Side-chain replacements in a nanobody directed against a Methanobrevibacter antitoxin

The target is an antitoxin from Methanobrevibacter, or possibly one domain of it, with the sequence: MSFESCLKTLMTTEKPIFYKKGRHGEKIPITNREQAIKKFIACEYGAIYENDAQVEILDYDEIDWLS

The starting binder is a nanobody (VHH) of 126 residues: EVQLVESGGGLVQPGGSLRLSCAASGRTSSLKVMAWFRQAPGQEREFVAGILLVIGFTLYADSVRGRFTNSRDNSKNTLYLQMNSLRAEDTAVYYCAASRSYRALLEGRPEDFDYWGQGTLVTVSS

Computed backbone of the complex, before any changes:
């Protein structure tokens, strides 16, 4: 998923959005769309995971990203 | 190279409205973010409003939220700032700025923006 497609997902989704720092971080709810977009832009290696219930912003470090 | 040209500044009474325009020309396809900054006498430039060009997402400084609206035309070469309910503290030179990096919107710092217009003066006075 491209960086721009990730932004579009965060802009348009009606699912709850969560943020997770690294593979072992706690899942933190994000209730504000501006906050979600800023969190994703700030990620070192950002990814989006989406299922039927929710959207997650995954903020990986270099090791997490490569593995 | 990118050129930004602002227009629409002027004198307006408190409670009035103005619409600023920023025309972008040159190699605009590399731009990711456009924004408005303002600078009052004796103050540093402050972020007013910004837009992520790819998705049209806009964000605002708290001092202008609900009063100012950032938008662009379908060509994506002109950025507008509709300013309503103007107050004396809105008096400033307004600058259009642009960046090739999405990260420029994270802190709204002038040093994160690559291109700047010349500025247009807005005076709100009785």
């Amino acid at each position: 998923m491209s960086f721009e497609s990730c932004l579009k997902t965060l802009m348009t989704t009606e699912k709850p959005i969560f943020y997770k720092k690294g593979r072992h971080g706690e899942k933190i709810p994000i209730t504000n769309r501006e906050q979600a977009i800023k969190k994703f832009i700030a990620c070192e290696y950002g990814a989006i995971y989406e299922n039927d219930a929710q959207v997650e912003i995954l903020d990986y470090d270099e090791i997490d990203w490569l593995s | 190279e990118v050129q930004l040209v602002e227009s629409g500044g002027g004198l307006v009474q408190p409670g009035g409205s103005l619409r600023l325009s920023c025309a972008a020309s040159g190699r605009t396809s590399s731009l990711k973010v456009m924004a408005w900054f303002r600078q009052a006498p004796g103050q540093e430039r402050e972020f007013v409003a910004g837009i992520l060009l790819v998705i049209g997402f806009t964000l605002y400084a708290d001092s202008v939220r609900g009063r100012f609206t950032n938008s662009r035309d379908n060509s994506k070469n002109t950025l507008y700032l509709q300013m309503n309910s103007l107050r004396a503290e809105d008096t400033a030179v307004y600058y259009c700025a642009a960046s090739r990096s999405y990260r420029a919107l994270l802190e709204g710092r002038p040093e994160d923006f690559d291109y700047w217009g010349q500025g247009t003066l807005v005076t709100v006075s009785s």

The site is mostly helical. One stretch of the target supplies Phe3, Glu4, Leu7, Lys8 and Met11, and another supplies Glu34, Ile37, Lys38, Ile41 and Ala42, followed by Cys43 in a loop. The nanobody meets this mixture of hydrophobic and charged side chains with Leu52, Val54, Ile55, Phe57 and Leu59 of CDR2 and Tyr102, Arg103 and Leu106 of CDR3, while its framework Arg65 forms a salt bridge to target Glu34. Numbering is sequential along each chain and follows no antibody scheme. All structures and effects on binding are computed estimates, not experimental measurements.

The first round changes Leu105 to Val and Gly108 to Gln, both in CDR3, and the predicted effect is favorable for binding. Leu105 only grazes target Lys38, whereas valine grazes Ile41 as well, and Gln108 comes lightly against Lys38 where glycine has no lasting contact. Elsewhere, Lys32 of CDR1 gains a salt bridge to target Glu4, and binder Leu52 loosens from Ile41. The new charge pair may help, but neither replacement can be credited separately. Both pass into the running best.

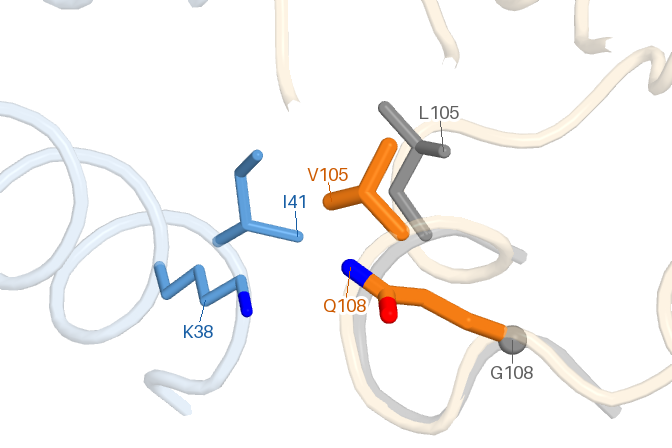
Leu105 to Val and Gly108 to Gln near target Lys38 and Ile41, with old side chains in gray, new ones in orange and target residues in blue. Dashes in these pictures mark polar contacts in a single prediction; a bond that most other predictions lack is treated as absent in the text.

If Leu106 to Tyr is applied to CDR3, binding is expected to drop sharply. The leucine rests against target Lys38, Ile41 and Ala42, and with tyrosine the complex cannot be modelled with confidence. A rigid ring is probably too large for a spot so close to the helix.

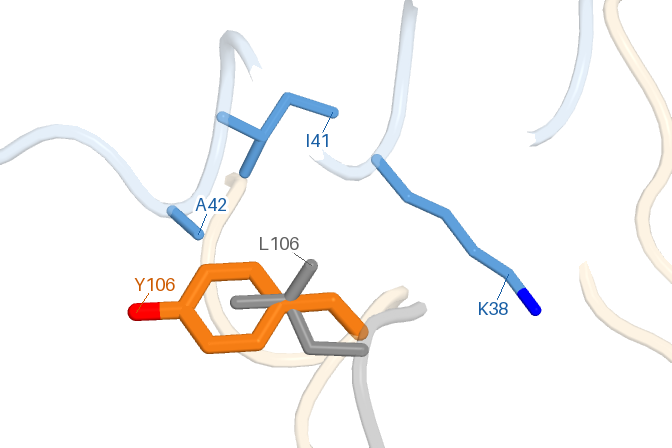
Leu106 to Tyr beside target Lys38, Ile41 and Ala42.

For the binder carrying Tyr102 to Ala, predicted association is strongly disfavored relative to the running best. This CDR3 tyrosine lies across target Phe3, Glu4, Leu7 and Ile41 and hydrogen bonds to Glu4, while alanine reaches only Phe3. The Lys32 salt bridge also disappears, and CDR2 trades some contacts for others. The ring appears to be an anchor that spans both helical stretches.

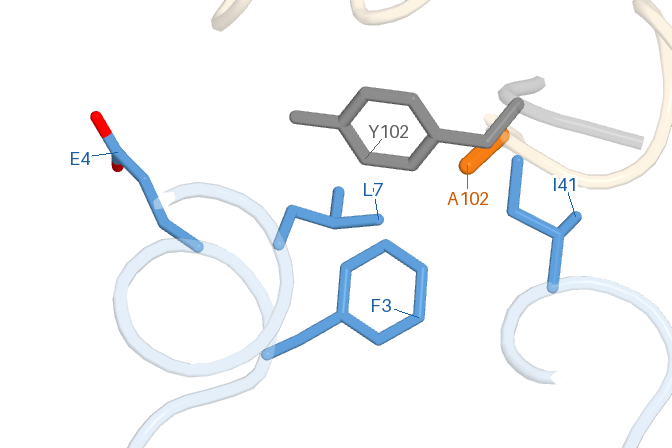
Tyr102 to Ala among target Phe3, Glu4, Leu7 and Ile41.

The variant combining Phe57 to Trp, Arg103 to Ile and Gln108 to Tyr is predicted to bind far worse. In CDR2, Phe57 covers target Met11, Arg33, Glu34 and Ile37, and tryptophan exchanges Arg33 for Lys38. Ile103 lacks the arginine's hydrogen bond to the backbone of target Ile41, and Tyr108 finds no stable partner. Binder Val105 settles onto Ile41 as Tyr102 leaves it. Any of the three replacements could contribute to the loss.

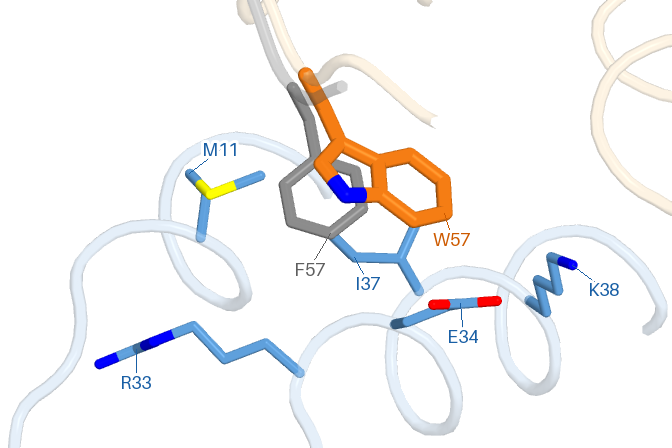
Phe57 to Trp with target Met11, Arg33, Glu34, Ile37 and Lys38.

Under Phe57 to Tyr and Tyr102 to His, the computed affinity moves downward. Tyr57 gives up target Arg33 but adds a hydrogen bond to Glu34. His102, like alanine, retains only Phe3, so a smaller, more polar ring does not seem to stand in for tyrosine. Whatever the new hydrogen bond is worth, the pair loses overall.

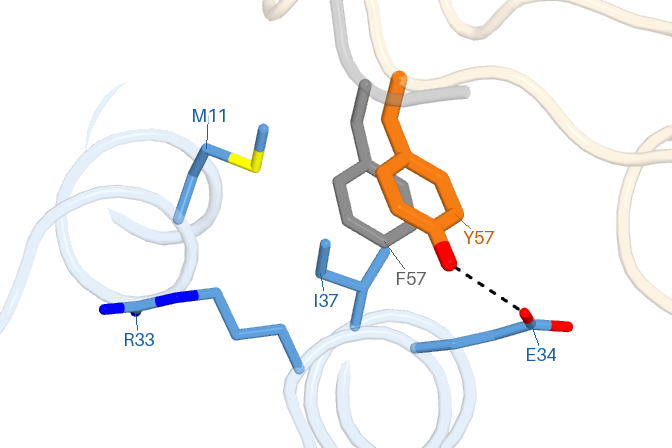
Phe57 to Tyr with target Met11, Arg33, Glu34 and Ile37.

Once Val54 to Ile and Leu106 to Met are introduced, the modelled interaction weakens greatly. Each keeps its predecessor's partners: target Glu4 for position 54 in CDR2, and Lys38, Ile41 and Ala42 for position 106. However, Glu4 loses both its salt bridge with binder Lys32 and its hydrogen bond with Tyr102. Binder Phe57 also leaves Arg33, while Leu52 returns to Ile41. Even conservative replacements may shift the loops enough to break polar contacts, though the responsible one is not isolated.

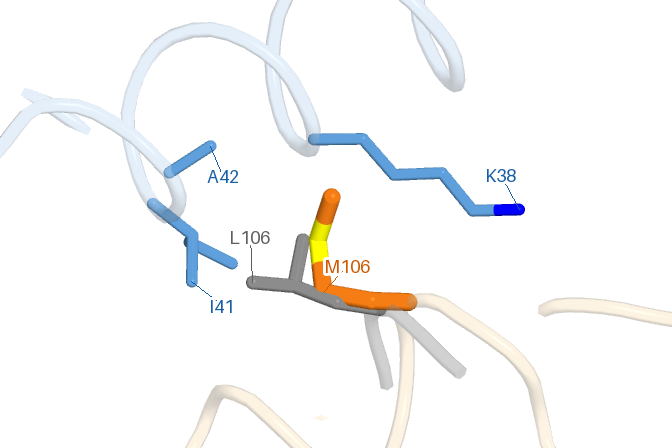
Leu106 to Met beside target Lys38, Ile41 and Ala42.

The next round joins Leu59 to Pro, Tyr102 to Leu and Val105 to Ile, and the predicted effect is highly unfavorable. Pro59 still meets target Glu34 and Ile105 still brushes Lys38 and Ile41, but Leu102 holds only Phe3. The Lys32 salt bridge and the Arg103 hydrogen bond vanish, and binder Phe57 moves from Arg33 to Lys38. This resembles the alanine result and suggests that hydrophobicity alone is insufficient at 102, although proline may also strain CDR2.

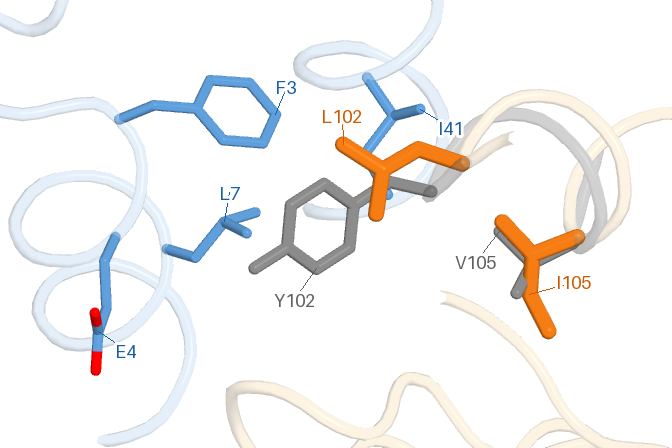
Tyr102 to Leu and Val105 to Ile, with target Phe3, Glu4, Leu7 and Ile41.

If Phe57 to Trp and Gln108 to Arg are applied, predicted binding falls steeply. Trp57 keeps target Glu34 and Ile37 but loses Met11 and Arg33, and Arg108 brings a positive charge close to target Lys38. As in the earlier tryptophan variant, binder Tyr102 lifts off Ile41. Both excess bulk and charge repulsion are plausible causes.

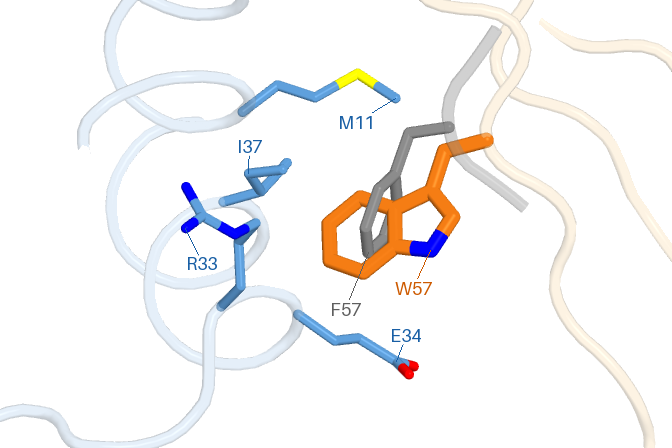
Phe57 to Trp with target Met11, Arg33, Glu34 and Ile37.

For the binder carrying Phe57 to Leu and Tyr102 to Asn, computed association is heavily disfavored. No reliable pose emerges, so there are no new contacts to examine. Two aromatic rings are removed at once, and the short, polar asparagine is unlikely to span target Phe3, Glu4, Leu7 and Ile41 as tyrosine does.

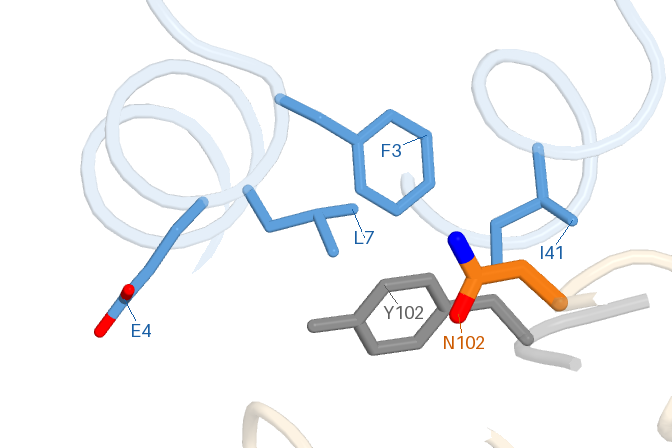
Tyr102 to Asn among target Phe3, Glu4, Leu7 and Ile41.

The variant with Phe57 to Leu alone is predicted to bind the target better, and it becomes the running best. Leucine keeps target Met11, Glu34 and Ile37 and releases Arg33, while the nearby binder Ile55 gains Ile37. A smaller aliphatic side chain may let CDR2 sit more snugly on this patch. The result also points to Asn102 as the liability in the preceding pair.

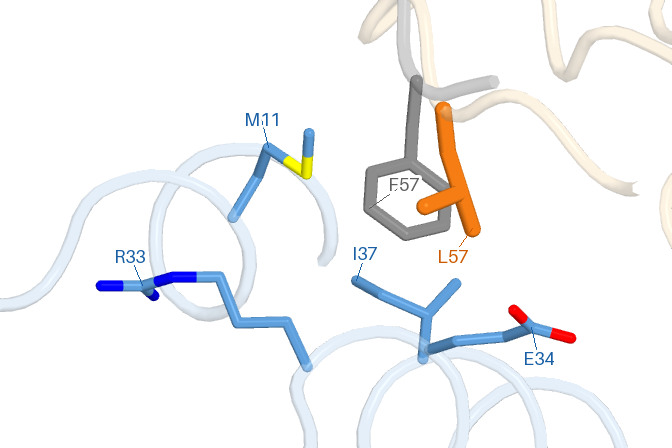
Phe57 to Leu with target Met11, Arg33, Glu34 and Ile37.

Under Phe113 to Tyr, the predicted affinity stays about where it is. Neither ring at this CDR3 position makes lasting contact with the target, so the added hydroxyl presumably has nothing there to engage. The running best keeps phenylalanine.

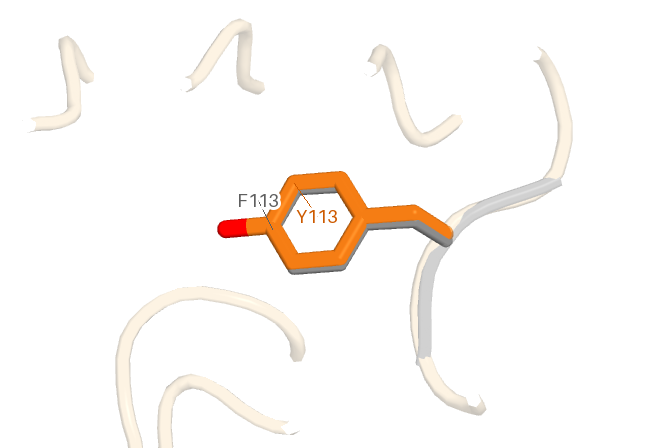
Phe113 to Tyr, with no target residue near enough to be drawn.

Once Ile55 to Trp is introduced in CDR2, the modelled interaction weakens severely. Isoleucine nestles among target Leu7, Lys8, Met11 and Ile37. Tryptophan retains Lys8 and Met11 and hydrogen bonds to the Glu4 backbone, but it loses Leu7 and Ile37, and binder Leu57 parts from Glu34. The new bond apparently cannot repay the lost hydrophobic fit.

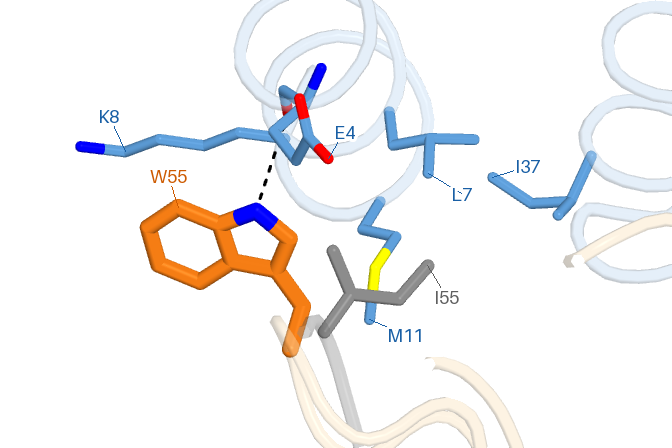
Ile55 to Trp among target Glu4, Leu7, Lys8, Met11 and Ile37.

Arg103 to Gly, in CDR3, has a strongly unfavorable predicted effect. Arginine hydrogen bonds to the backbone of target Ile41, near the end of its helix, whereas glycine only skims that residue. The lost bond is a likely cause, and glycine's flexibility may also loosen the loop beside Tyr102.

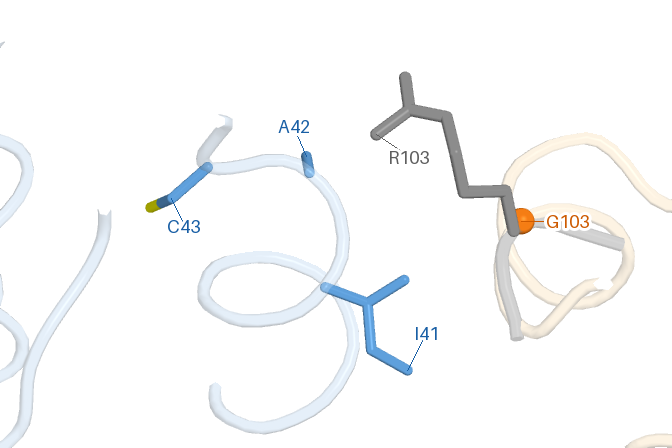
Arg103 to Gly near target Ile41, Ala42 and Cys43.

If Leu52 to Ala and Tyr102 to Phe are applied, binding is expected to decline dramatically. The complex has no dependable pose. Alanine shortens a CDR2 side chain that lightly touches target Leu7, Ile37 and Ile41, and phenylalanine removes the hydroxyl available to bond with Glu4. Because they come together, the value of that hydroxyl remains unresolved.

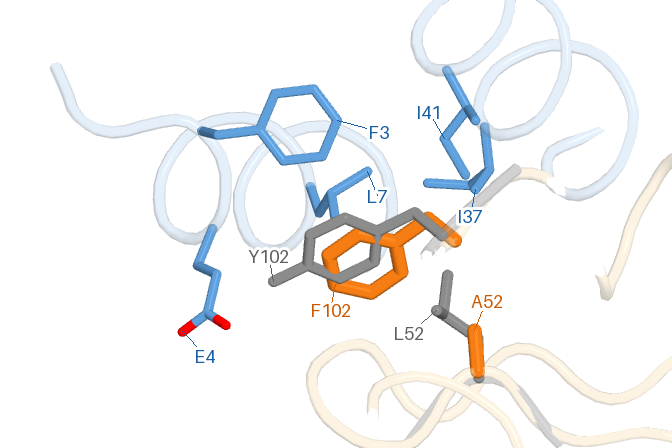
Tyr102 to Phe and Leu52 to Ala, laid onto the earlier design's pose, with target Phe3, Glu4, Leu7, Ile37 and Ile41.

For the binder carrying Leu106 to Trp, predicted association falls far below that of the running best. As with tyrosine, leucine's seat on target Lys38, Ile41 and Ala42 gives way to a complex that cannot be placed reliably. Two aromatic replacements with the same result support the inference that space here is limited.

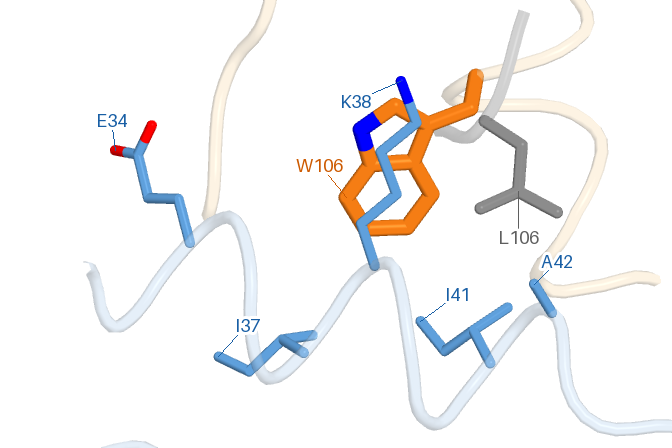
Leu106 to Trp with target Glu34, Ile37, Lys38, Ile41 and Ala42.

The Leu52 to Phe variant is predicted to bind much worse, and it too yields no trustworthy pose. Although leucine has only slight contact with target Leu7, Ile37 and Ile41, a ring may crowd that surface or disturb the binder's own packing. Light contact need not mean spare room.

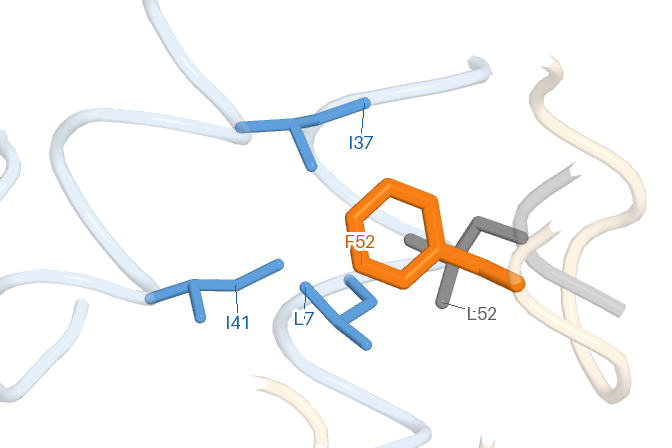
Leu52 to Phe near target Leu7, Ile37 and Ile41.

Under Leu53 to Pro, Leu59 to Ile and Ala104 to Ser, the computed affinity moves upward, and all three enter the running best. Ile59 lies against target Glu34 just as leucine does, while position 53 in CDR2 and position 104 in CDR3 have no persistent target contact before or after. The contacts do not explain the gain. Proline might stiffen its loop, but no replacement is tested separately.

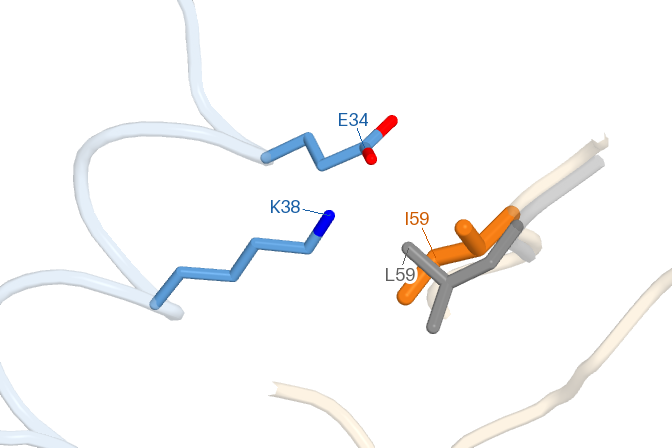
Leu59 to Ile near target Glu34 and Lys38.

This design is the overall best, with a confidently modelled interface and far better predicted binding than the start. It carries Pro53, Leu57, Ile59, Ser104, Val105 and Gln108, and its sequence is: EVQLVESGGGLVQPGGSLRLSCAASGRTSSLKVMAWFRQAPGQEREFVAGILPVIGLTIYADSVRGRFTNSRDNSKNTLYLQMNSLRAEDTAVYYCAASRSYRSVLEQRPEDFDYWGQGTLVTVSS

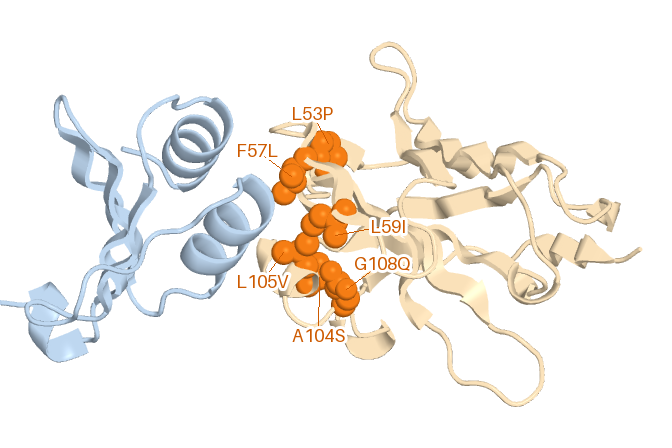
The whole final complex, with the target in pale blue, the binder in pale orange and side chains that differ from the start as orange spheres.

The predictions favor a binder that covers the hydrophobic surface shared by the two helical stretches and secures its edges with polar contacts. Binder position 102 is best served by tyrosine, which spans target Phe3, Leu7 and Ile41 and hydrogen bonds to Glu4, itself paired with binder Lys32. Position 103 favors arginine, bonded to the Ile41 backbone. The other main contacts favor medium-sized aliphatic side chains: Ile55 on Leu7, Lys8, Met11 and Ile37; Leu57 on Met11, Glu34 and Ile37; and Leu106 on Lys38, Ile41 and Ala42. Leu52, Val54, Ile59 and Val105 complete the surface.

The predictions argue against aromatic bulk at binder positions 52, 55 and 106, and against giving up Tyr102 or Arg103. Tryptophan at 57 and a positive charge near target Lys38 also look unpromising, although both appear only alongside other replacements. On this target, close fit seems to count for more than side-chain size.